Biochemist: We start with a 66-residue minibinder against a peptidase S9 prolyl oligopeptidase catalytic domain-containing protein.

The target sequence, possibly a single domain, is MWHFFPENYMWSYQIVRMISQSYFGGGEVNEILGAASNMKLGDYESFHHEWMRLGNKSLSTANDAMDKGYKETARSGYLRAANYFRTAEFFLQPDDPRKVPTYLKGVESFRKGGELLANPPKAVNIPFEHASLPGYYFEAPGQKKGPLMVMFGGLDSTAEELYYGPAQLLNQRGISLLALDGPGQGGALRLHHIHSRHDYNTAGTSAYEWAIENLDVDPDRIGVMAVSMGGYMAARCAAFEPRFKACAIWGAVYDYNDVWSKRPDHHPLAKILQHIFGVEDMPAAREKLQHYNLRGVAEKIQMPTYIVHGEDDRQNNVDNAYNVYNDLTCPRWLKIIPISSTGSSHCQVDNVTETYEMYDWLKEQLMS

The starting binder is VKIRLDSDSDSTEFDLSSDLFDDELEEYRRRHGGRDRLRSLTIGPDPKLSPEERERAETVLRKFRR

Here is the predicted structure of the unmutated complex.
């Protein structure tokens, strides 16, 4: 991928992530490049400020367009604003008084833009423990009792972000998406204080059962997928919920403790990890990480499973993908994007089109 | 174990356990040694990779890094 800040991989990654999502309406490439040029390396306030500036500009444009009846302009502005606010929130400390308000600006902007789509997503709340998992149902047009994917994001992802690729790519293939804030994600974390847990299959089963009771979907054509750290989550769900028809792992995690064993306690994602676990230091977070592995778990997966992984993945080493593949006993595929090609970076952030075959494979598995 | 190599120009299948693997890979590499790049490598559907089969898959990736 292009390193906008050669000395700051995580800043560069977030900018390339924004560019990738702009293809799906989650930004405008030249606005993103302009924001990147105004950021000062090492100044996290400049990072937050530039994304907030773009978010507020896009939101203002959208509101003015709505007042004039320009619904197409308003939709574009709301959907861009939502993703700019998500990125503005990303590096805010968990105790920053701006974190939850910035997150809510993203959610509110996404919901306004979503209402203006030709097929508006339905906001949902899945009962889970003493609260709920927020999410969205993205119904594929013309489907009755159709196929469904249940999807979680990665580390501290939000369900709104899953519109900017997965929802559109699945809907184009006649597959509906149930996009969720799982334990440790989005509103589940920020509003309901539901922390991440290694037995993520409890959320997957709750989502499956809610879907068959509340959605016009075929119970025999429901798959599970996730991205990045979500590669652990999807595999865990598939291993303990055999009613899933297919499993897609977009970036594999075999042993998340091993991934973090190579990272110092001051790693740029360390505070995010502490937040998702509801702990106050890295020793406590590393204790939680000991349970995040697929040994004895991946062997239990009974449905066809597809893995896509970049050879140059600097966040989750490609060994994770090989280790998941080798422990599987179901029909399984491993697609590797070589370092000589675009899309070799973490979760194909530098060429999302290298994920399109995964969606075609899902269509094949869910057509019965 | 089967492996599919997708280049800019074509899609070719190999068997990682074949006695002919090294010769077939060198022929494929000669055919694609110009501007044609390896875009992806897909393994499966198959049982576990042996240590030898995994090394062969990684050798493909190393040989196409340039």
């Amino acid at each position: 991928m292009w390193h906008f800040f050669p000395e700051n991989y995580m800043w560069s990654y977030q900018i390339v992530r924004m560019i990738s999502q702009s293809y799906f309406g989650g930004g405008e490439v030249n606005e993103i490049l302009g924001a990147a040029s105004n950021m000062k390396l090492g100044d996290y306030e400049s990072f937050h400020h530039e994304w907030m500036r773009l978010g507020n500009k896009s939101l203002s444009t959208a509101n003015d367009a709505m007042d004039k009846g320009y619904k197409e302009t308003a939709r574009s502005g709301y959907l861009r604003a939502a993703n700019y606010f998500r990125t503005a929130e990303f590096f805010l400390q968990p105790d920053d008084p701006r974190k939850v308000p910035t997150y809510l600006k993203g959610v509110e902007s996404f919901r306004k833009g979503g209402e203006l789509l030709a097929n508006p997503p339905k906001a949902v709340n899945i009962p889970f423990e003493h609260a709920s998992l927020p999410g969205y149902y993205f119904e594929a047009p013309g489907q009755k009792k159709g196929p469904l994917m249940v999807m979680f994001g990665g580390l501290d992802s939000t369900a709104e972000e899953l519109y900017y690729g997965p929802a559109q790519l699945l809907n184009q293939r006649g597959i509906s998406l149930l996009a969720l804030d799982g334990p440790g994600q989005g509103g589940a974390l920020r509003l309901h204080h539901i922390h991440s847990r290694h037995d993520y299959n409890t959320a997957g089963t709750s989502a499956y059962e809610w879907a068959i009771e509340n959605l016009d979907v075929d119970p025999d054509r429901i798959g599970v997928m996730a991205v990045s750290m979500g590669g652990y989550m999807a595999a865990r769900c598939a291993a303990f919920e055999p009613r899933f028809k297919a499993c897609a792992i977009w970036g594999a995690v075999y042993d998340y403790n091993d991934v973090w064993s190579k990272r110092p306690d001051h790693h740029p994602l360390a505070k995010i990890l502490q937040h998702i676990f509801g702990v106050e230091d890295m020793p406590a977070a590393r204790e939680k990480l000991q349970h995040y592995n697929l040994r004895g778990v991946a062997e239990k997966i009974q449905m066809p499973t597809y893995i896509v992984h970049g050879e140059d993945d600097r966040q989750n080493n490609v060994d994770n993908a090989y280790n998941v593949y080798n422990d599987l006993t179901c029909p399984r595929w491993l697609k590797i994007i070589p370092i000589s090609s675009t899309g070799s970076s973490h979760c194909q952030v530098d060429n999302v089109t290298e994920t399109y075959e995964m969606y075609d494979w899902l269509k094949e598995q869910l057509m019965s | 174990v089967k492996i599919r190599l997708d280049s800019d120009s074509d899609s070719t299948e190999f068997d990682l356990s074949s006695d002919l693997f090294d010769d077939e890979l060198e022929e494929y590499r000669r055919r694609h040694g110009g501007r044609d790049r390896l875009r992806s490598l897909t393994i499966g559907p198959d049982p576990k990779l042996s240590p030898e089969e995994r090394e062969r898959a990684e050798t493909v990736l190393r040989k196409f890094r340039r």

How does it sit?

Structural biologist: All structures and binding effects here are computed, with no experiment behind them. The binder's third strand pairs with a target strand, L41 and I43 making backbone hydrogen bonds to target I336 and L334. The following loop lies against target Y322, Y325 and N326. Binder R4, R39, R54 and R65 form salt bridges with target E357, E354, D319 and E311, respectively.

Biochemist: Each swap is judged against the best design so far, the parent sequence. What does I43V do?

Structural biologist: In the third strand, I43 packs against target Y325 and L334. Computed binding goes down, and the mutant has no reliable placement on the target. Valine suits strands but is one carbon shorter, so it may underfill this spot.

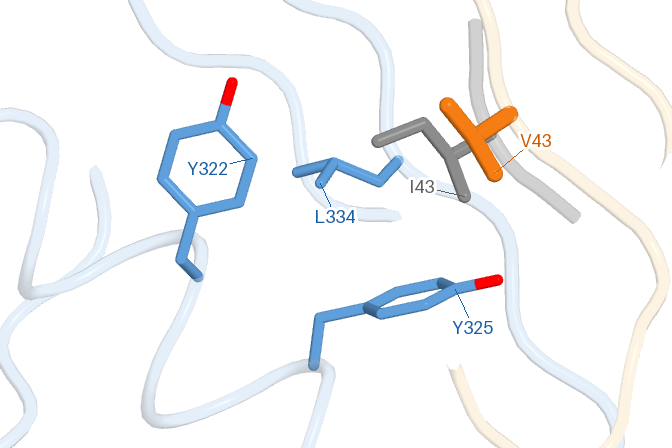
I43V beside target Y322, Y325 and L334, with the old side chain gray, the new one orange and target residues blue. In every panel, a dashed line is a polar contact in that particular model; a bond that most other predictions lack is treated as absent in the text.

Biochemist: And K48P?

Structural biologist: This loop lysine rests on target N326. The swap gives a predicted gain, so the mutant becomes the parent sequence. Proline rests on N326 too, which suggests that the benefit comes from its ring holding the backbone in a suitable shape.

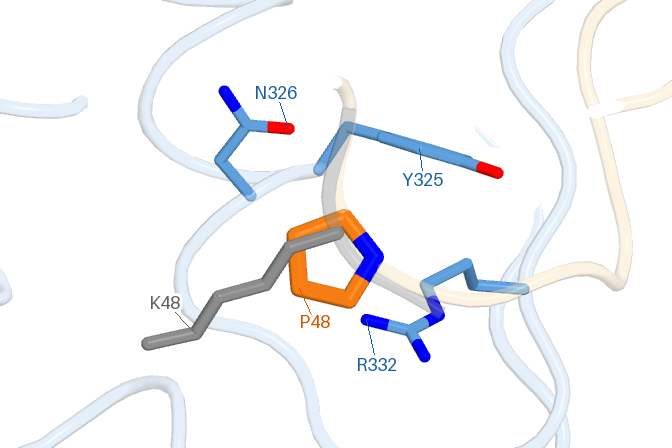
K48P with target Y325, N326 and R332.

Biochemist: What about P47G, next door?

Structural biologist: P47 only grazes target Y325 and R332. The mutant is predicted to bind much more tightly, and the parent sequence now carries both swaps. Glycine also makes little contact, but binder T42 now packs on target W333, and new backbone hydrogen bonds link binder G44 to Y325 and binder P45 to R332. Glycine's freedom to turn probably lets its neighbors settle against the target.

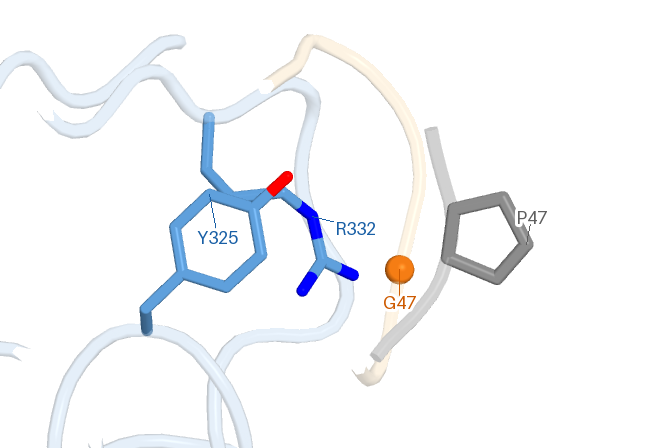
P47G with target Y325 and R332.

Biochemist: How does E58K fare?

Structural biologist: E58, in the second helix, sits near target D319, another negative charge. Predicted affinity decreases. Lysine does form a salt bridge with D319 and packs on target Y322, but binder T42 loses its packing on W333 and K335, and P45 loses a hydrogen bond with R332. Those distant losses may outweigh the better charge match.

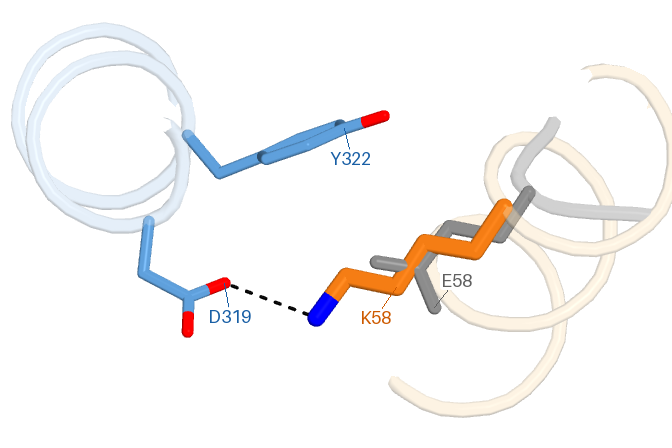
E58K with target D319 and Y322.

Biochemist: What happens with F64Q?

Structural biologist: In the parent sequence, F64 of the same helix just brushes target S340. Computed binding is essentially unchanged, and we keep phenylalanine. Glutamine is equally peripheral, so the aromatic ring seems to add little to the interface.

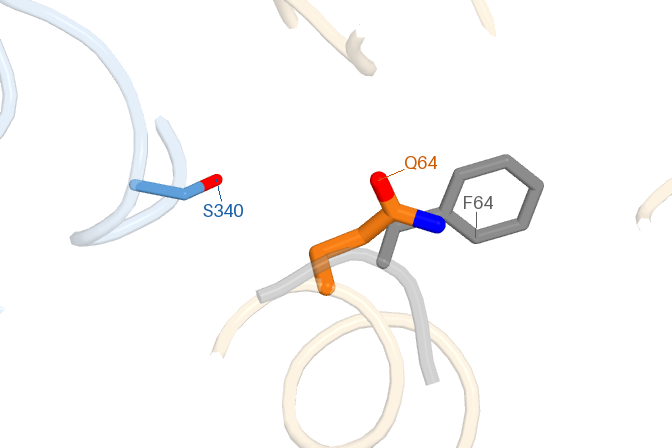
F64Q with target S340.

Biochemist: And L38D?

Structural biologist: L38, in the loop before the third strand, packs against target P338. This is a large predicted loss. Aspartate only skims P338, S340 and S341, and binder T42 comes away from K335. A short, charged side chain is probably a poor partner for proline's nonpolar ring.

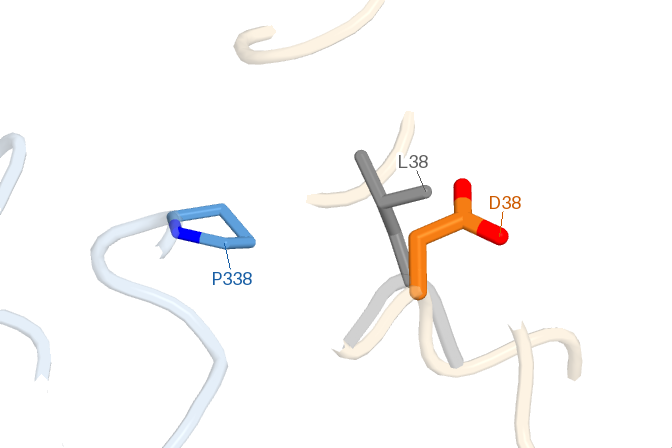
L38D with target P338.

Biochemist: What does T42K do?

Structural biologist: T42 lies in the paired strand, against target W333 and K335. The mutant is predicted to bind more weakly. Lysine keeps K335 and reaches target E357, but gives up W333. Meanwhile binder R4 loses its own bridge to E357, and L49 its packing on Y325. The new salt bridge appears merely to replace an old one, at a cost in packing.

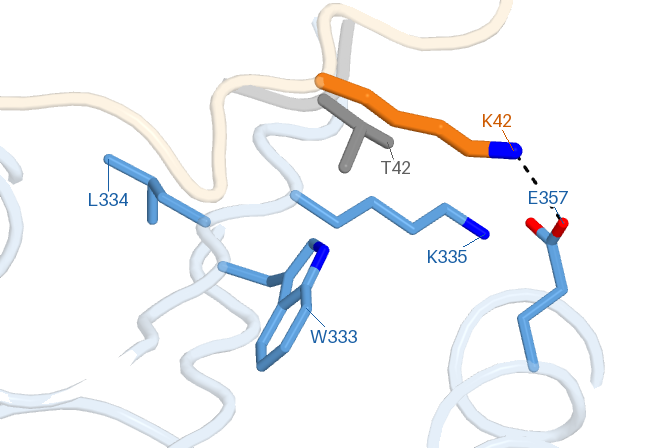
T42K with target W333, L334, K335 and E357.

Biochemist: How about G44E?

Structural biologist: G44 opens the loop after that strand and has a backbone hydrogen bond with target Y325. The swap is predicted to be very harmful. That bond survives, but binder P45 loses its hydrogen bonds with R332, and T42 leaves W333. The loop may need a backbone shape, or a close approach, that glycine allows and glutamate does not.

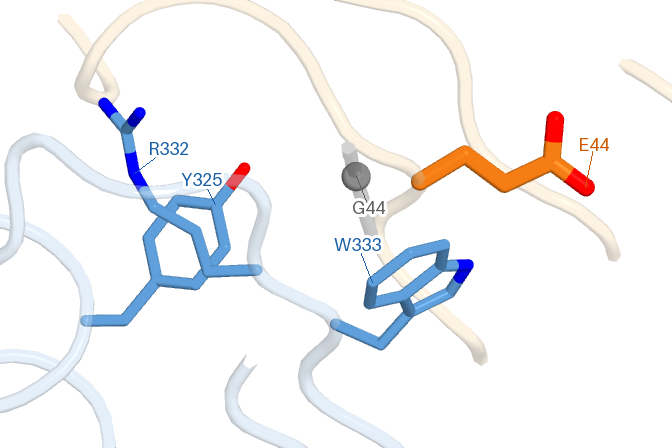
G44E with target Y325, R332 and W333.

Biochemist: And L61A?

Structural biologist: From the second helix, L61 touches target E311, I336 and P338. The swap is predicted to be harmless but no improvement, so leucine stays. Alanine keeps E311 and makes a backbone hydrogen bond with target I339. Binder L41 now packs on I336, and R39 and R54 gain hydrogen bonds, while R65 loses its salt bridge and T42 its contact with K335. These changes plausibly cancel out.

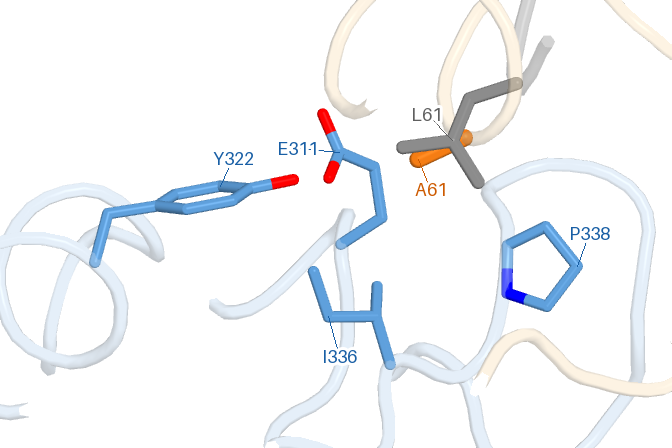
L61A with target E311, Y322, I336 and P338.

Biochemist: What about S40V?

Structural biologist: S40, in the third strand, leans on target K335. Computed binding goes down. Valine holds that contact, but binder T42 loses both W333 and K335. Like charges also draw together, binder R39 near K335 and binder E58 near E311. The branched side chain may nudge the strand out of its best position.

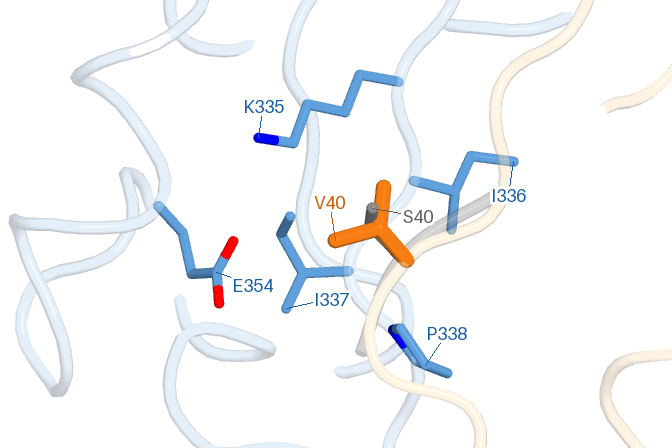
S40V with target K335, I336, I337, P338 and E354.

Biochemist: Back at position 48, what does P48L do?

Structural biologist: The proline packs on target N326. Predicted affinity decreases sharply. Leucine still touches N326 and binder G47 gains a hydrogen bond with R332, but G44 and D46 lose theirs with Y325, and P45 loses one with R332. Lysine, proline and leucine all reach N326, so proline's advantage is likely its restraint of the loop.

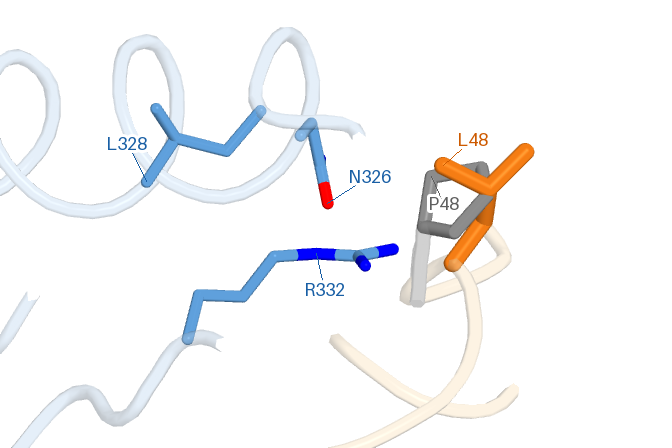
P48L with target N326, L328 and R332.

Biochemist: And V1P?

Structural biologist: The binder's first residue makes only glancing contact with target Y325. The result is a large predicted loss, with no dependable bound structure. So faint a contact does not explain it.

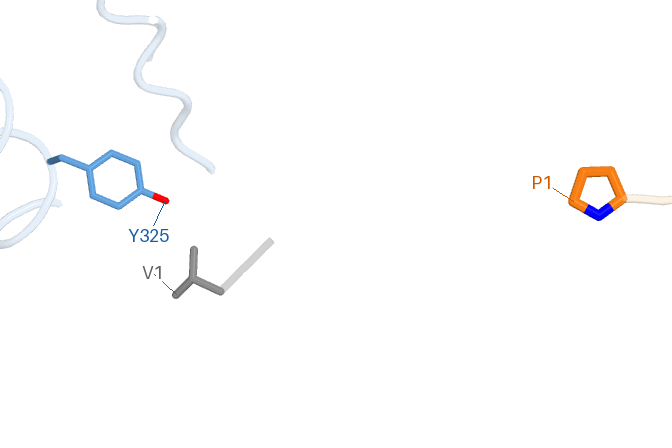
V1P laid onto the parent sequence's pose, with target Y325.

Biochemist: How does R4A fare?

Structural biologist: R4 reaches from the first strand to pair with target E357. The mutant is predicted to bind far more weakly, and where it would sit is uncertain. Alanine has neither the charge nor the reach for that salt bridge, which may help anchor the binder.

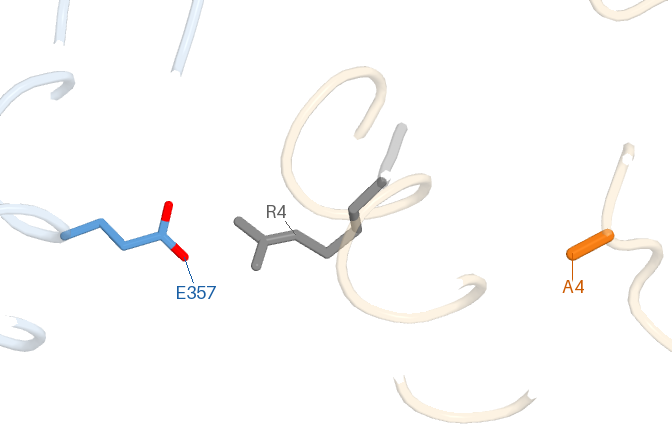
R4A laid onto the parent sequence's pose, with target E357.

Biochemist: What happens with G47F?

Structural biologist: G47 hardly contacts target Y325 and R332. The swap is predicted to be harmful. F47 makes a backbone hydrogen bond with Y325, but binder G44 and D46 lose theirs, and P45 loses one with R332. Glycine beats both proline and phenylalanine here, which suggests that the loop benefits from a small, flexible residue.

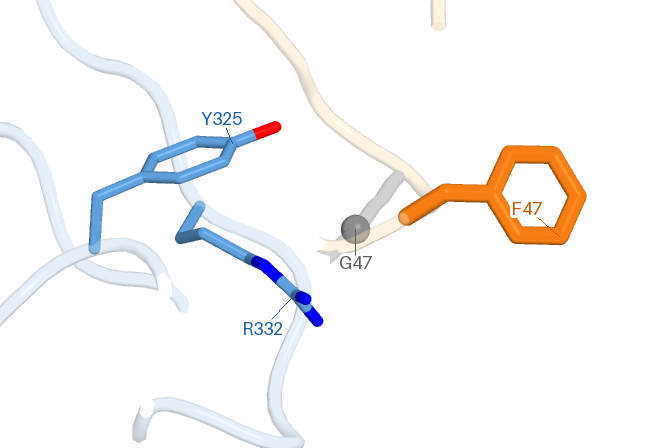
G47F with target Y325 and R332.

Biochemist: And R54G?

Structural biologist: R54, in the second helix, pairs with target D319 and packs against Y322. Computed binding goes down. Glycine makes no lasting contact, and binder I43 loses its packing on L334, although L41 gains some on I336. Arginine's charge and long side chain are probably both missed, and glycine may also loosen the helix.

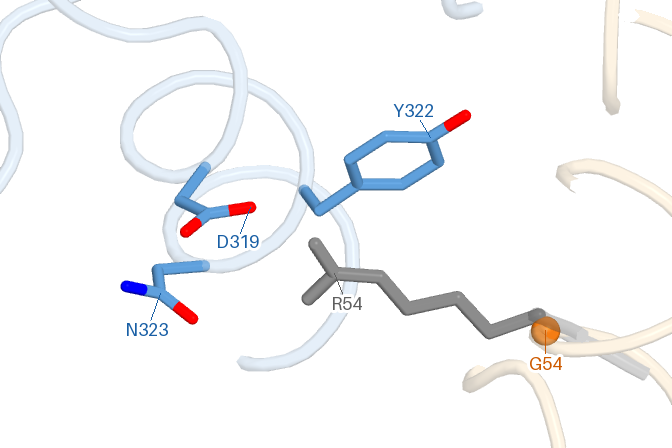
R54G with target D319, Y322 and N323.

Biochemist: Which design comes out best overall?

Structural biologist: The one carrying P47G+K48P. It is predicted to bind much more tightly than the starting design, with a confidently modelled interface.

Its sequence is VKIRLDSDSDSTEFDLSSDLFDDELEEYRRRHGGRDRLRSLTIGPDGPLSPEERERAETVLRKFRR

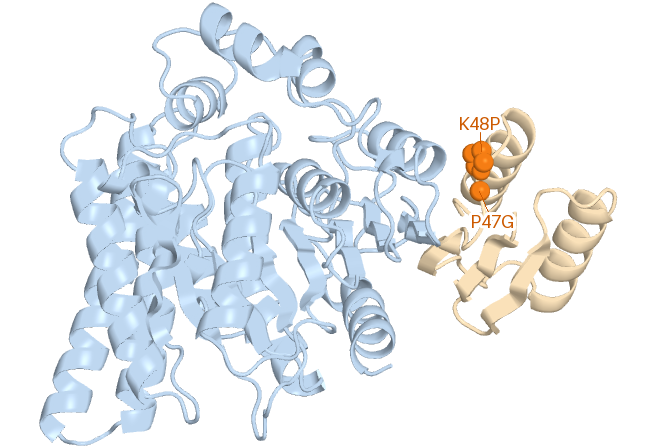
The final complex, with the target pale blue, the binder pale orange and the changed side chains as orange spheres.

Biochemist: So what does this target want from a binder?

Structural biologist: The predictions favor a strand paired with target L334 and I336, followed by a loop whose backbone meets target Y325 and R332. In the binder, that means glycine at 44 and 47 and proline at 48. They favor nonpolar bulk from I43 against Y325 and L334 and from L38 against P338, compact polar residues at 40 and 42, and arginines at 4 and 54 facing target E357 and D319. Positions 61 and 64 each tolerate the replacement tried.

They argue against shortening I43, putting aspartate at 38 or proline at 1, and crowding the loop's glycine positions. They also caution against adding a salt bridge for its own sake: lysine at 42 or 58 makes one, yet packing is lost and predicted affinity decreases.